Editing a minibinder against UniProt Q56419

Target, the protein with UniProt accession Q56419: MEGRTLEEVQEEVFKRHGVLVPKKELEDLAKALEEAGLLLTEKVEARLKEEEEKLKRERPMRLAGLSYPEGEREARAFLEAFRASYPGEGEEARVLLMPHLEPSRVPEVYGAALAALEKTPPPERIYLVGVAHRPLKEKAAALPVPFQTPFGPALPDLPALQALDALLPFELFNTPLAFREEHSLELPLFFLKGRFPEARVLPLLVARRSPELGEALKVVLRDFPGLLVLAVDLSHVGPRFGDTPLTRTLAEEARRRDLGFLERLAEGEPEAALAFLGANPTRIDGVEVVASLLPLLRERKGKVLAHRLDLEAPTLSAVGAGTLVL

Starting binder, a helical miniprotein of 91 residues: SEEPKLRDPEVWYELAEILYEKGDLEKAITALRIALLLNYEDPEALLRLAEAYLKKGKYDEAIKVLEELLLFYPDSPRAKKALEEAKKKKE

Computed backbone of the complex, before any changes:
């Protein structure tokens, strides 16, 4: 998809967003692009190559100052405020499903996750499984480097990651750049590192269903016990996601769908949870993760601690978030 | 390929940075707007766009962009501080 003209960009933006960029602005930018030409291409490629090399050594914070405070003291206070947003008691988790939606939009859902962590013995390691928002070279990926947080670096569990890589029919360490801006790992990790500062982490992304990942993780978890965290959001509805504007009826349907999915997971019936979603046109963000991890979810009973369908009034859209312990 | 990939919001963001460094704020703003239409929630692009508007004295536009940023990042200290500054400069 290389070499598209500015007219093609104008058409694509109009198709996606209903916005027509004026012809003069495009002509001015076309001239600027011509003047920048090969240098702009080389600058972008050089920058991405530098970022990729950096990601082979560490993953820096990208959301400090945006989603959470950068300083440790302020970050600690911020984290504790989330716990206060959930008045209930948690349950011990061997598997925790929690969101990766912007925390301040669903504070009690993250608070419920913290309540579960309070009841959970500190694990030696955390298997943190997020949703890839950028393409991966394979069905799943990991990045075996420290992830920076306001609470210090979350260190990788290299032996467990290497054991996992050895069991897969593809290279696990395959797409470092996909981790550069991946909030589905960074946002849950803030809470997990804040509560379990000594735990090592396996930072994992799923792009497409990988039954091989679930089978391999079942083996690895036996030898390297730890907490399994599914960092997933639920229903995505409305025009921001390619659907019609959100109505009360659509919101109620999305809420029922989210809860029905979570309740079937809580019954230890992940195949039934996926079948419940079946031909449903509304997307749930975590489907590929759940479908990959079936062997780890079967027959594990638990409890839904919290759910919210977060309304985005300006976009007439919504995103569901939940906390489930198994 | 001889031309940049025009569907990649990173290309438009980098063009905007070049234009901003040259002081061509009008073109930088347009490139940032294209980047944001291709990547709706990029907070770095939103912050840079607000900065460009502030530098041009377009305080209403900067406030609108910062309020949009706060819809997606309600507790961003950077956005809150910038919004407060933009409102003061408008007054």
């Amino acid at each position: 998809m290389e070499g598209r003209t500015l007219e093609e960009v104008q058409e694509e933006v109009f198709k996606r967003h209903g916005v027509l960029v004026p012809k003069k602005e495009l002509e001015d930018l076309a001239k600027a692009l011509e003047e920048a030409g090969l240098l702009l291409t080389e600058k972008v490629e050089a920058r991405l190559k530098e970022e990729e090399e950096k990601l082979k050594r560490e993953r820096p914070m990208r959301l400090a100052g945006l989603s959470y405070p950068e300083g440790e003291r302020e970050a600690r206070a911020f984290l504790e405020a989330f716990r206060a947003s959930y008045p209930g008691e948690g349950e011990e988790a061997r598997v925790l499903l929690m969101p990766h939606l912007e925390p301040s939009r669903v504070p009690e859902v993250y608070g419920a996750a913290l309540a579960a962590l309070e009841k959970t013995p500190p694990p030696e390691r955390i298997y943190l499984v997020g949703v890839a928002h950028r393409p991966l070279k394979e069905k799943a990926a990991a990045l075996p480097v420290p992830f920076q947080t306001p609470f210090g670096p979350a260190l990788p569990d290299l032996p467990a990651l290497q054991a996992l890589d050895a069991l897969l029919p593809f290279e696990l360490f395959n797409t470092p750049l996909a981790f550069r801006e991946e909030h589905s790992l960074e946002l849950p990790l803030f809470f997990l590192k804040g509560r379990f500062p000594e735990a090592r982490v396996l930072p994992l992304l799923v792009a497409r269903r990988s039954p091989e990942l679930g089978e391999a993780l079942k083996v690895v978890l036996r030898d390297f016990p730890g907490l399994l965290v599914l960092a997933v959001d639920l229903s995505h509805v409305g025009p921001r996601f390619g659907d019609t504007p959100l109505t009360r009826t659509l919101a109620e349907e999305a809420r029922r769908r989210d809860l029905g999915f979570l309740e079937r997971l809580a019954e230890g019936e992940p195949e039934a949870a996926l079948a419940f979603l079946g031909a449903n046109p509304t997307r749930i963000d975590g489907v590929e993760v759940v479908a990959s991890l079936l062997p780890l979810l079967r027959e594990r009973k638990g409890k839904v601690l919290a759910h919210r369908l977060d309304l985005e009034a300006p976009t007439l859209s919504a995103v569901g978030a939940g906390t489930l312990v198994l | 390929s001889e031309e940049p990939k025009l569907r990649d919001p990173e290309v438009w963001y980098e063009l905007a940075e070049i234009l901003y460094e040259k002081g061509d704020l009008e073109k930088a703003i347009t490139a940032l707007r294209i980047a944001l239409l291709l990547n709706y929630e990029d907070p770095e692009a939103l912050l840079r766009l607000a900065e460009a508007y502030l530098k041009k004295g377009k305080y209403d536009e900067a406030i609108k962009v910062l309020e949009e940023l706060l819809l997606f990042y309600p507790d961003s200290p950077r956005a809150k501080k910038a919004l407060e500054e933009a409102k003061k400069k408008k007054e």

The target site combines helices bearing nonpolar residues such as Leu29, Leu40 and Val44, a loop from Arg62 to Glu70, and many charged side chains. The starting binder has no reliably placed pose on the target. All structures and outcomes here are computed, and none has been tested experimentally. Each mutant edits the incumbent, the best binder so far.

1. Does Phe72 to Leu damage the interface? Result: No, predicted binding holds, and the starting design remains the incumbent. Leu72, in helix 5, only grazes target Glu102, Arg105, Arg240 and Glu312, and there is no dependable earlier pose for comparison.

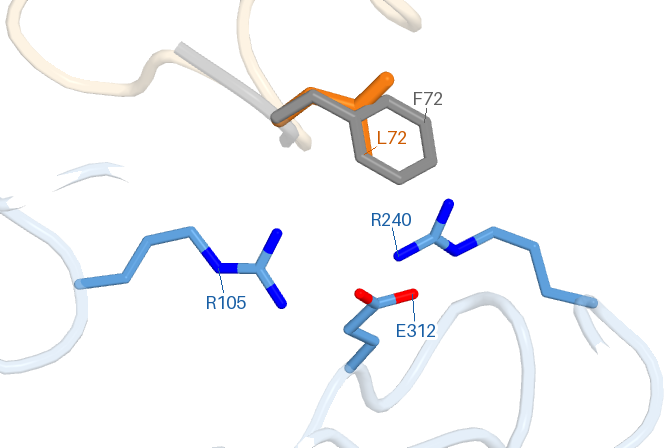
Phe72 to Leu, with the old side chain gray, the new one orange, and target Arg105, Arg240 and Glu312 blue. The close-ups each come from a single predicted structure, whose polar contacts are dashed; the text goes by what most predictions agree on, which may be fewer bonds.

2. Does Arg33 to Asn improve binding? Result: No, it is predicted to be roughly neutral and is dropped. The shorter, uncharged side chain in helix 3 merely brushes target Val13.

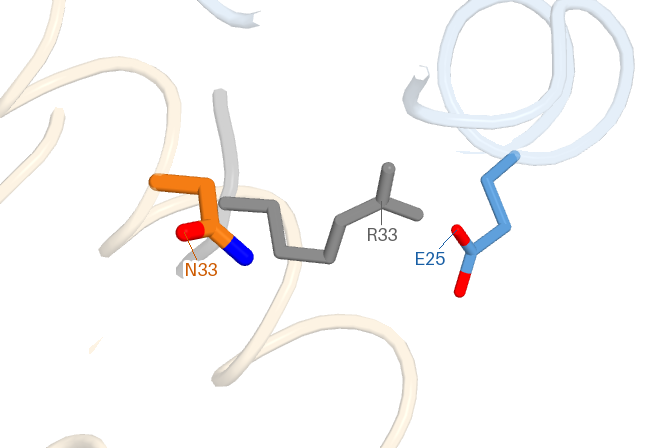
Arg33 to Asn, with target Glu25.

3. Is the mutant with Glu10 to Phe, Leu71 to Lys and Asp75 to Tyr better, worse or the same as the incumbent? Result: Far better in predicted binding, and it becomes the incumbent. The binder now has a defined pose. Phe10, in helix 2, rests against target Leu48, Leu177, Arg180 and Glu181, while Lys71, in helix 5, meets target Pro314. Tyr75, in a loop, nestles among target Ser67, Tyr68, Pro69 and Phe78. Aromatic rings are easier to bury than carboxylates and plausibly provide anchors, though no single edit can take the credit.

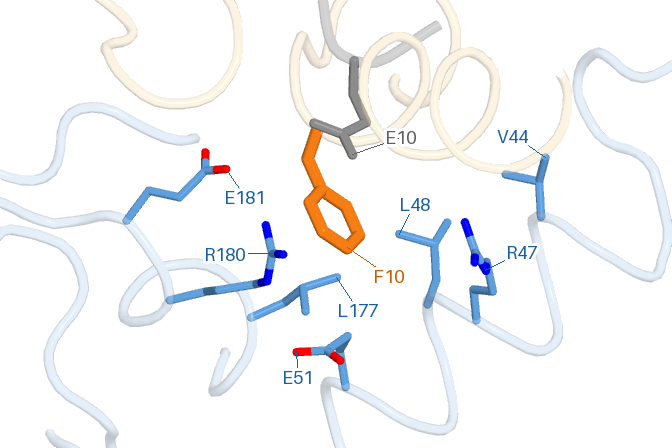
Glu10 to Phe, with target residues including Leu48, Leu177, Arg180 and Glu181.

4. Do Arg7 to Trp, Phe10 to Glu and Leu37 to Tyr harm the interface? Result: Yes, predicted binding suffers slightly, so the incumbent stays. In helix 1, Trp7 lies against target Met1, Arg4, Val9 and Glu12, where Arg7 made little contact. In helix 3, Tyr37 hydrogen-bonds to target Arg16, replacing a backbone bond to target His17. Glu10 trades ring packing for salt bridges with target Arg47 and Arg180, but sits near target Glu181. Lost packing and charge repulsion may outweigh the gains, although a shift in pose clouds the cause.

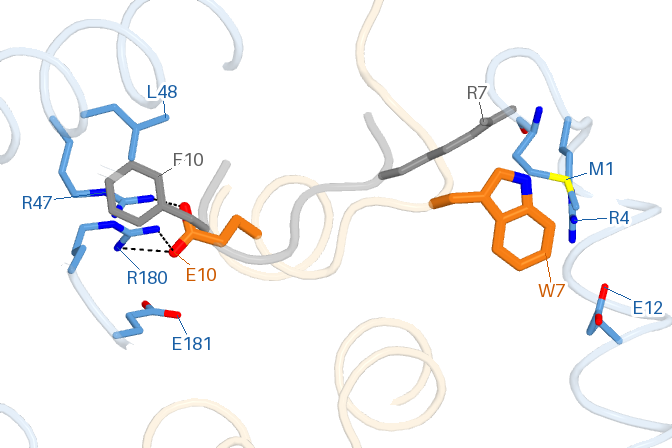
Phe10 to Glu and Arg7 to Trp, with target residues including Met1, Arg4, Arg47 and Arg180.

5. Do Tyr40 to Pro, Phe72 to Leu and Arg78 to Lys improve binding? Result: No, the prediction is about level, and they are set aside. Loop residue 40 switches from target Thr315 to target His17, and residue 72 remains marginal. In helix 6, Lys78 gains a salt bridge to target Glu70, but binder Arg33 loses one to target Glu25, perhaps cancelling the benefit.

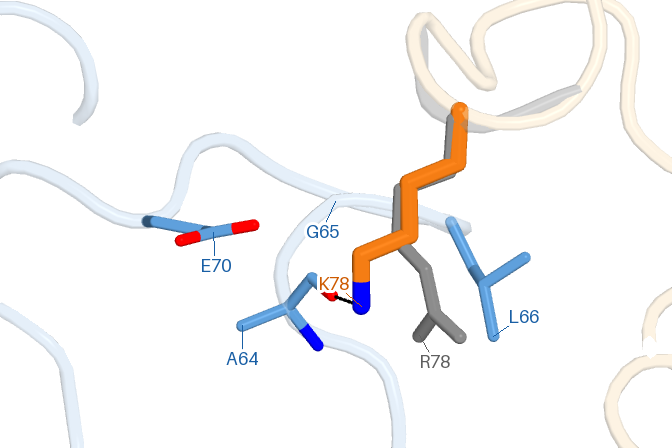
Arg78 to Lys, with target Ala64, Gly65, Leu66 and Glu70.

6. How does the mutant with Tyr40 to Pro and Lys88 to Glu compare with the incumbent? Result: About the same in modelled binding, so the incumbent stands. Pro40 again exchanges target Thr315 for His17. Residue 88, in helix 6, makes no lasting target contact with either charge.

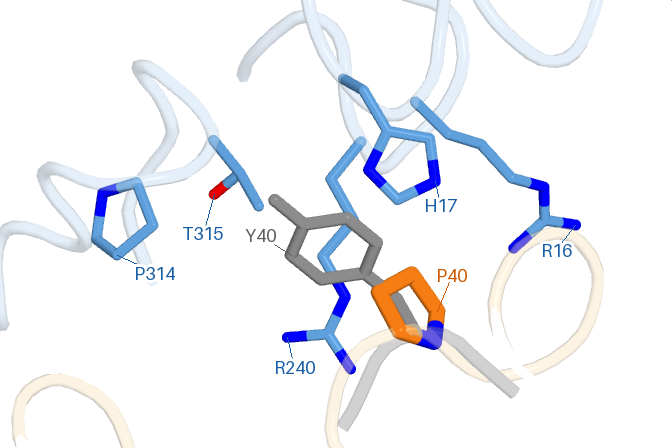
Tyr40 to Pro, with target Arg16, His17, Arg240, Pro314 and Thr315.

7. Does Tyr40 to Pro alone damage the interface? Result: No, it slightly benefits predicted binding and joins the incumbent. Besides the switch from target Thr315 to His17, binder Glu68 gains packing against target Pro314, and binder Phe72 against target Glu312. Proline may stiffen the loop helpfully, but the advantage is small and does not show in mutants 5 and 6.

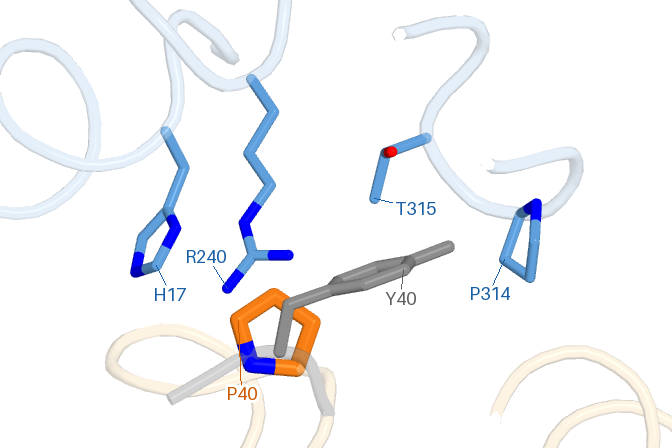
Tyr40 to Pro, with target His17, Arg240, Pro314 and Thr315.

8. Does Arg78 to Lys alone strengthen binding? Result: No, it is computed to be roughly neutral and is not kept. Lys78 adds a hydrogen bond to the backbone of target Ala64 and contact with target Leu66. Both residues are positive and bond backbone to backbone with target Gly65, which may explain the tie.

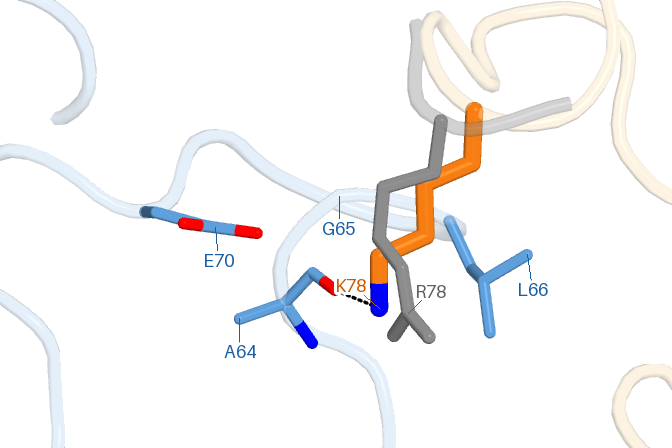
Arg78 to Lys, with target Ala64, Gly65, Leu66 and Glu70.

9. Is the mutant with Tyr59 to Thr, Phe72 to Leu and Arg78 to Lys better, worse or the same? Result: Worse in predicted binding, so the incumbent stays. Leu72 keeps contact with target Pro314 but loses target Glu312, and Lys78 pairs with target Glu70. Binder Ser76 loses its backbone hydrogen bond to target Leu66. Residue 59, in helix 5, has no stable target contact before or after, so any harm from threonine, a poor helix former, would presumably be indirect.

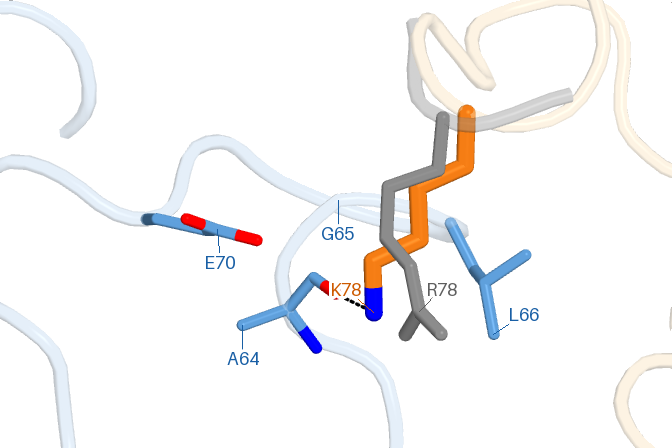
Arg78 to Lys, with target Ala64, Gly65, Leu66 and Glu70.

10. Do Phe72 to Leu, Arg78 to Lys and Lys88 to Glu weaken the interface? Result: No, binding is expected to hold, and the incumbent is unchanged. Leu72 loosens the packing against target Glu312 and Pro314, Lys78 again reaches target Glu70, and residue 88 stays out of the interface. The contrast with mutant 9 casts suspicion on Thr59 without isolating it.

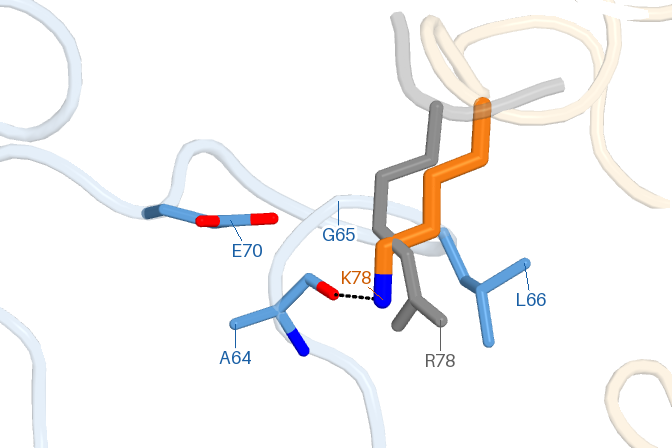
Arg78 to Lys, with target Ala64, Gly65, Leu66 and Glu70.

11. Do Lys5 to Tyr, Arg33 to His and Tyr73 to Phe improve binding? Result: No, they are predicted to be about neutral and are dropped. The pose shifts, and salt bridges from Lys5 to target Glu45 and from Arg33 to target Glu25 disappear. Tyr5, in helix 1, may compensate through packing and hydrogen bonds with target Gly37 and Thr41. Loop residue 73 leans on target Glu102 with or without its hydroxyl.

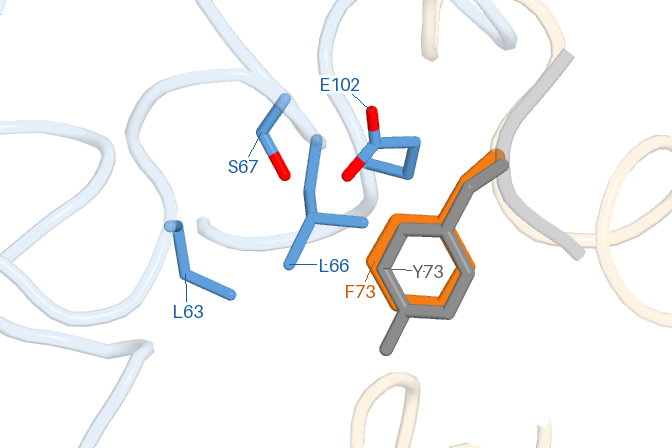
Tyr73 to Phe, with target Leu63, Leu66, Ser67 and Glu102.

12. Are Glu44 to Leu and Phe72 to Leu together better, worse or the same as the incumbent? Result: Slightly better in predicted binding, and both are carried forward. In helix 4, Leu44 settles against target Arg62 and Leu66, which Glu44 hardly reached. Leu72 gives up packing against target Glu312 and Pro314. A nonpolar match between Leu44 and target Leu66 is a plausible explanation, but that edit is not tested alone.

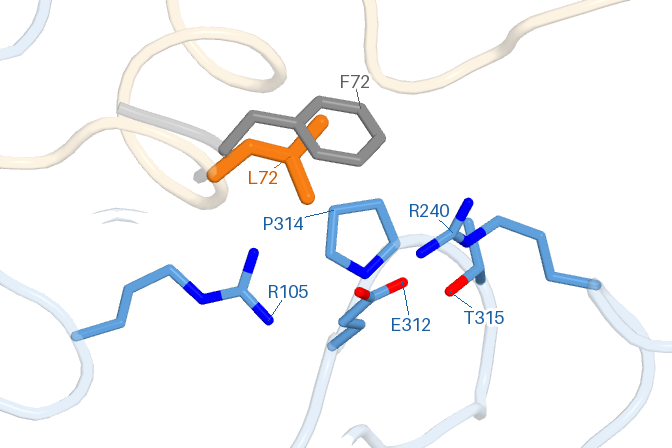
Phe72 to Leu, with target Arg105, Arg240, Glu312, Pro314 and Thr315.

13. Do Arg7 to Gln and Lys71 to Ile damage the interface? Result: No, modelled binding holds, and the incumbent remains. Residue 7 moves from target Glu8 to Glu12 and gains a backbone hydrogen bond to target Arg16. Ile71 sits more firmly on target Pro314 than lysine did. Binder Lys5 loses its salt bridge with target Glu45, possibly offsetting these gains.

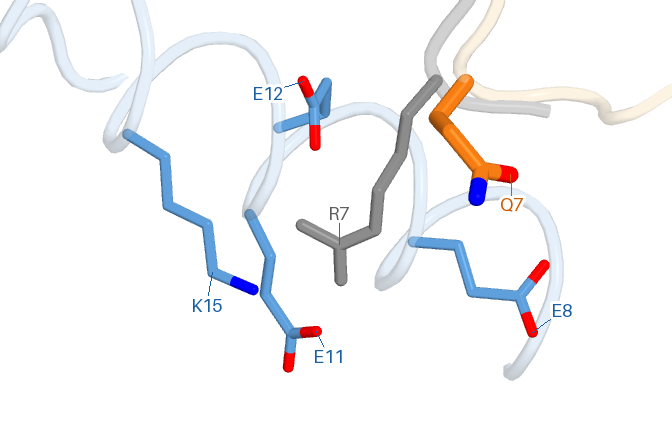
Arg7 to Gln, with target Glu8, Glu11, Glu12 and Lys15.

14. Do Leu72 to Trp and Tyr75 to Leu improve binding? Result: No, they make predicted binding worse and are discarded. Trp72 spreads over target Arg105, Arg240, Glu312 and Thr315, where leucine made little contact. Leu75 keeps target Phe78 and adds target Phe82 and Ser104, but leaves target Ser67, Tyr68 and Pro69. Losing the ring against that loop may be the cost, though tryptophan's bulk could also contribute.

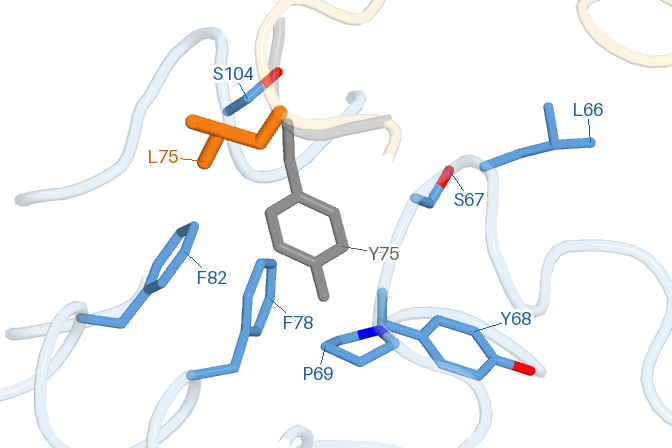
Tyr75 to Leu, with target residues including Ser67, Tyr68, Pro69 and Phe78.

The best design is mutant 12, which has a confidently modelled interface and is predicted to bind far better than the start. It carries Glu10 to Phe, Tyr40 to Pro, Glu44 to Leu, Leu71 to Lys, Phe72 to Leu and Asp75 to Tyr.

Final binder: SEEPKLRDPFVWYELAEILYEKGDLEKAITALRIALLLNPEDPLALLRLAEAYLKKGKYDEAIKVLEELLKLYPYSPRAKKALEEAKKKKE

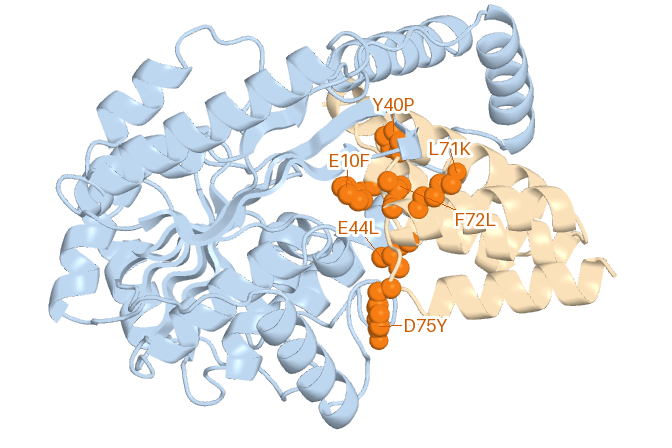
The final complex, with the target pale blue, the binder pale orange, and side chains that differ from the start as orange spheres.

What does this target want from a binder? The predictions favor aromatic rings at binder positions 10 and 75, which arrive together with Lys71 in the one large gain. In the final model, Phe10 lies against target Arg134 and Glu181, and Tyr75 against target Ser67, Tyr68, Pro69 and Phe78. More weakly, they favor proline at binder position 40 and, in combination with Leu72, leucine at 44.

The predicted interface also rests on unedited residues. Binder Leu15 and Ile18 cover target Val44, acidic binder Asp8, Glu14, Glu21 and Glu41 pair with target arginines, and binder Ser76 and Arg78 bond to the backbone of target Gly65 and Leu66.

The predictions disfavor the combinations that remove the ring at binder position 10 or 75, or that place threonine at 59. Extra contacts alone, such as those of binder Lys78, are no assurance of better predicted binding.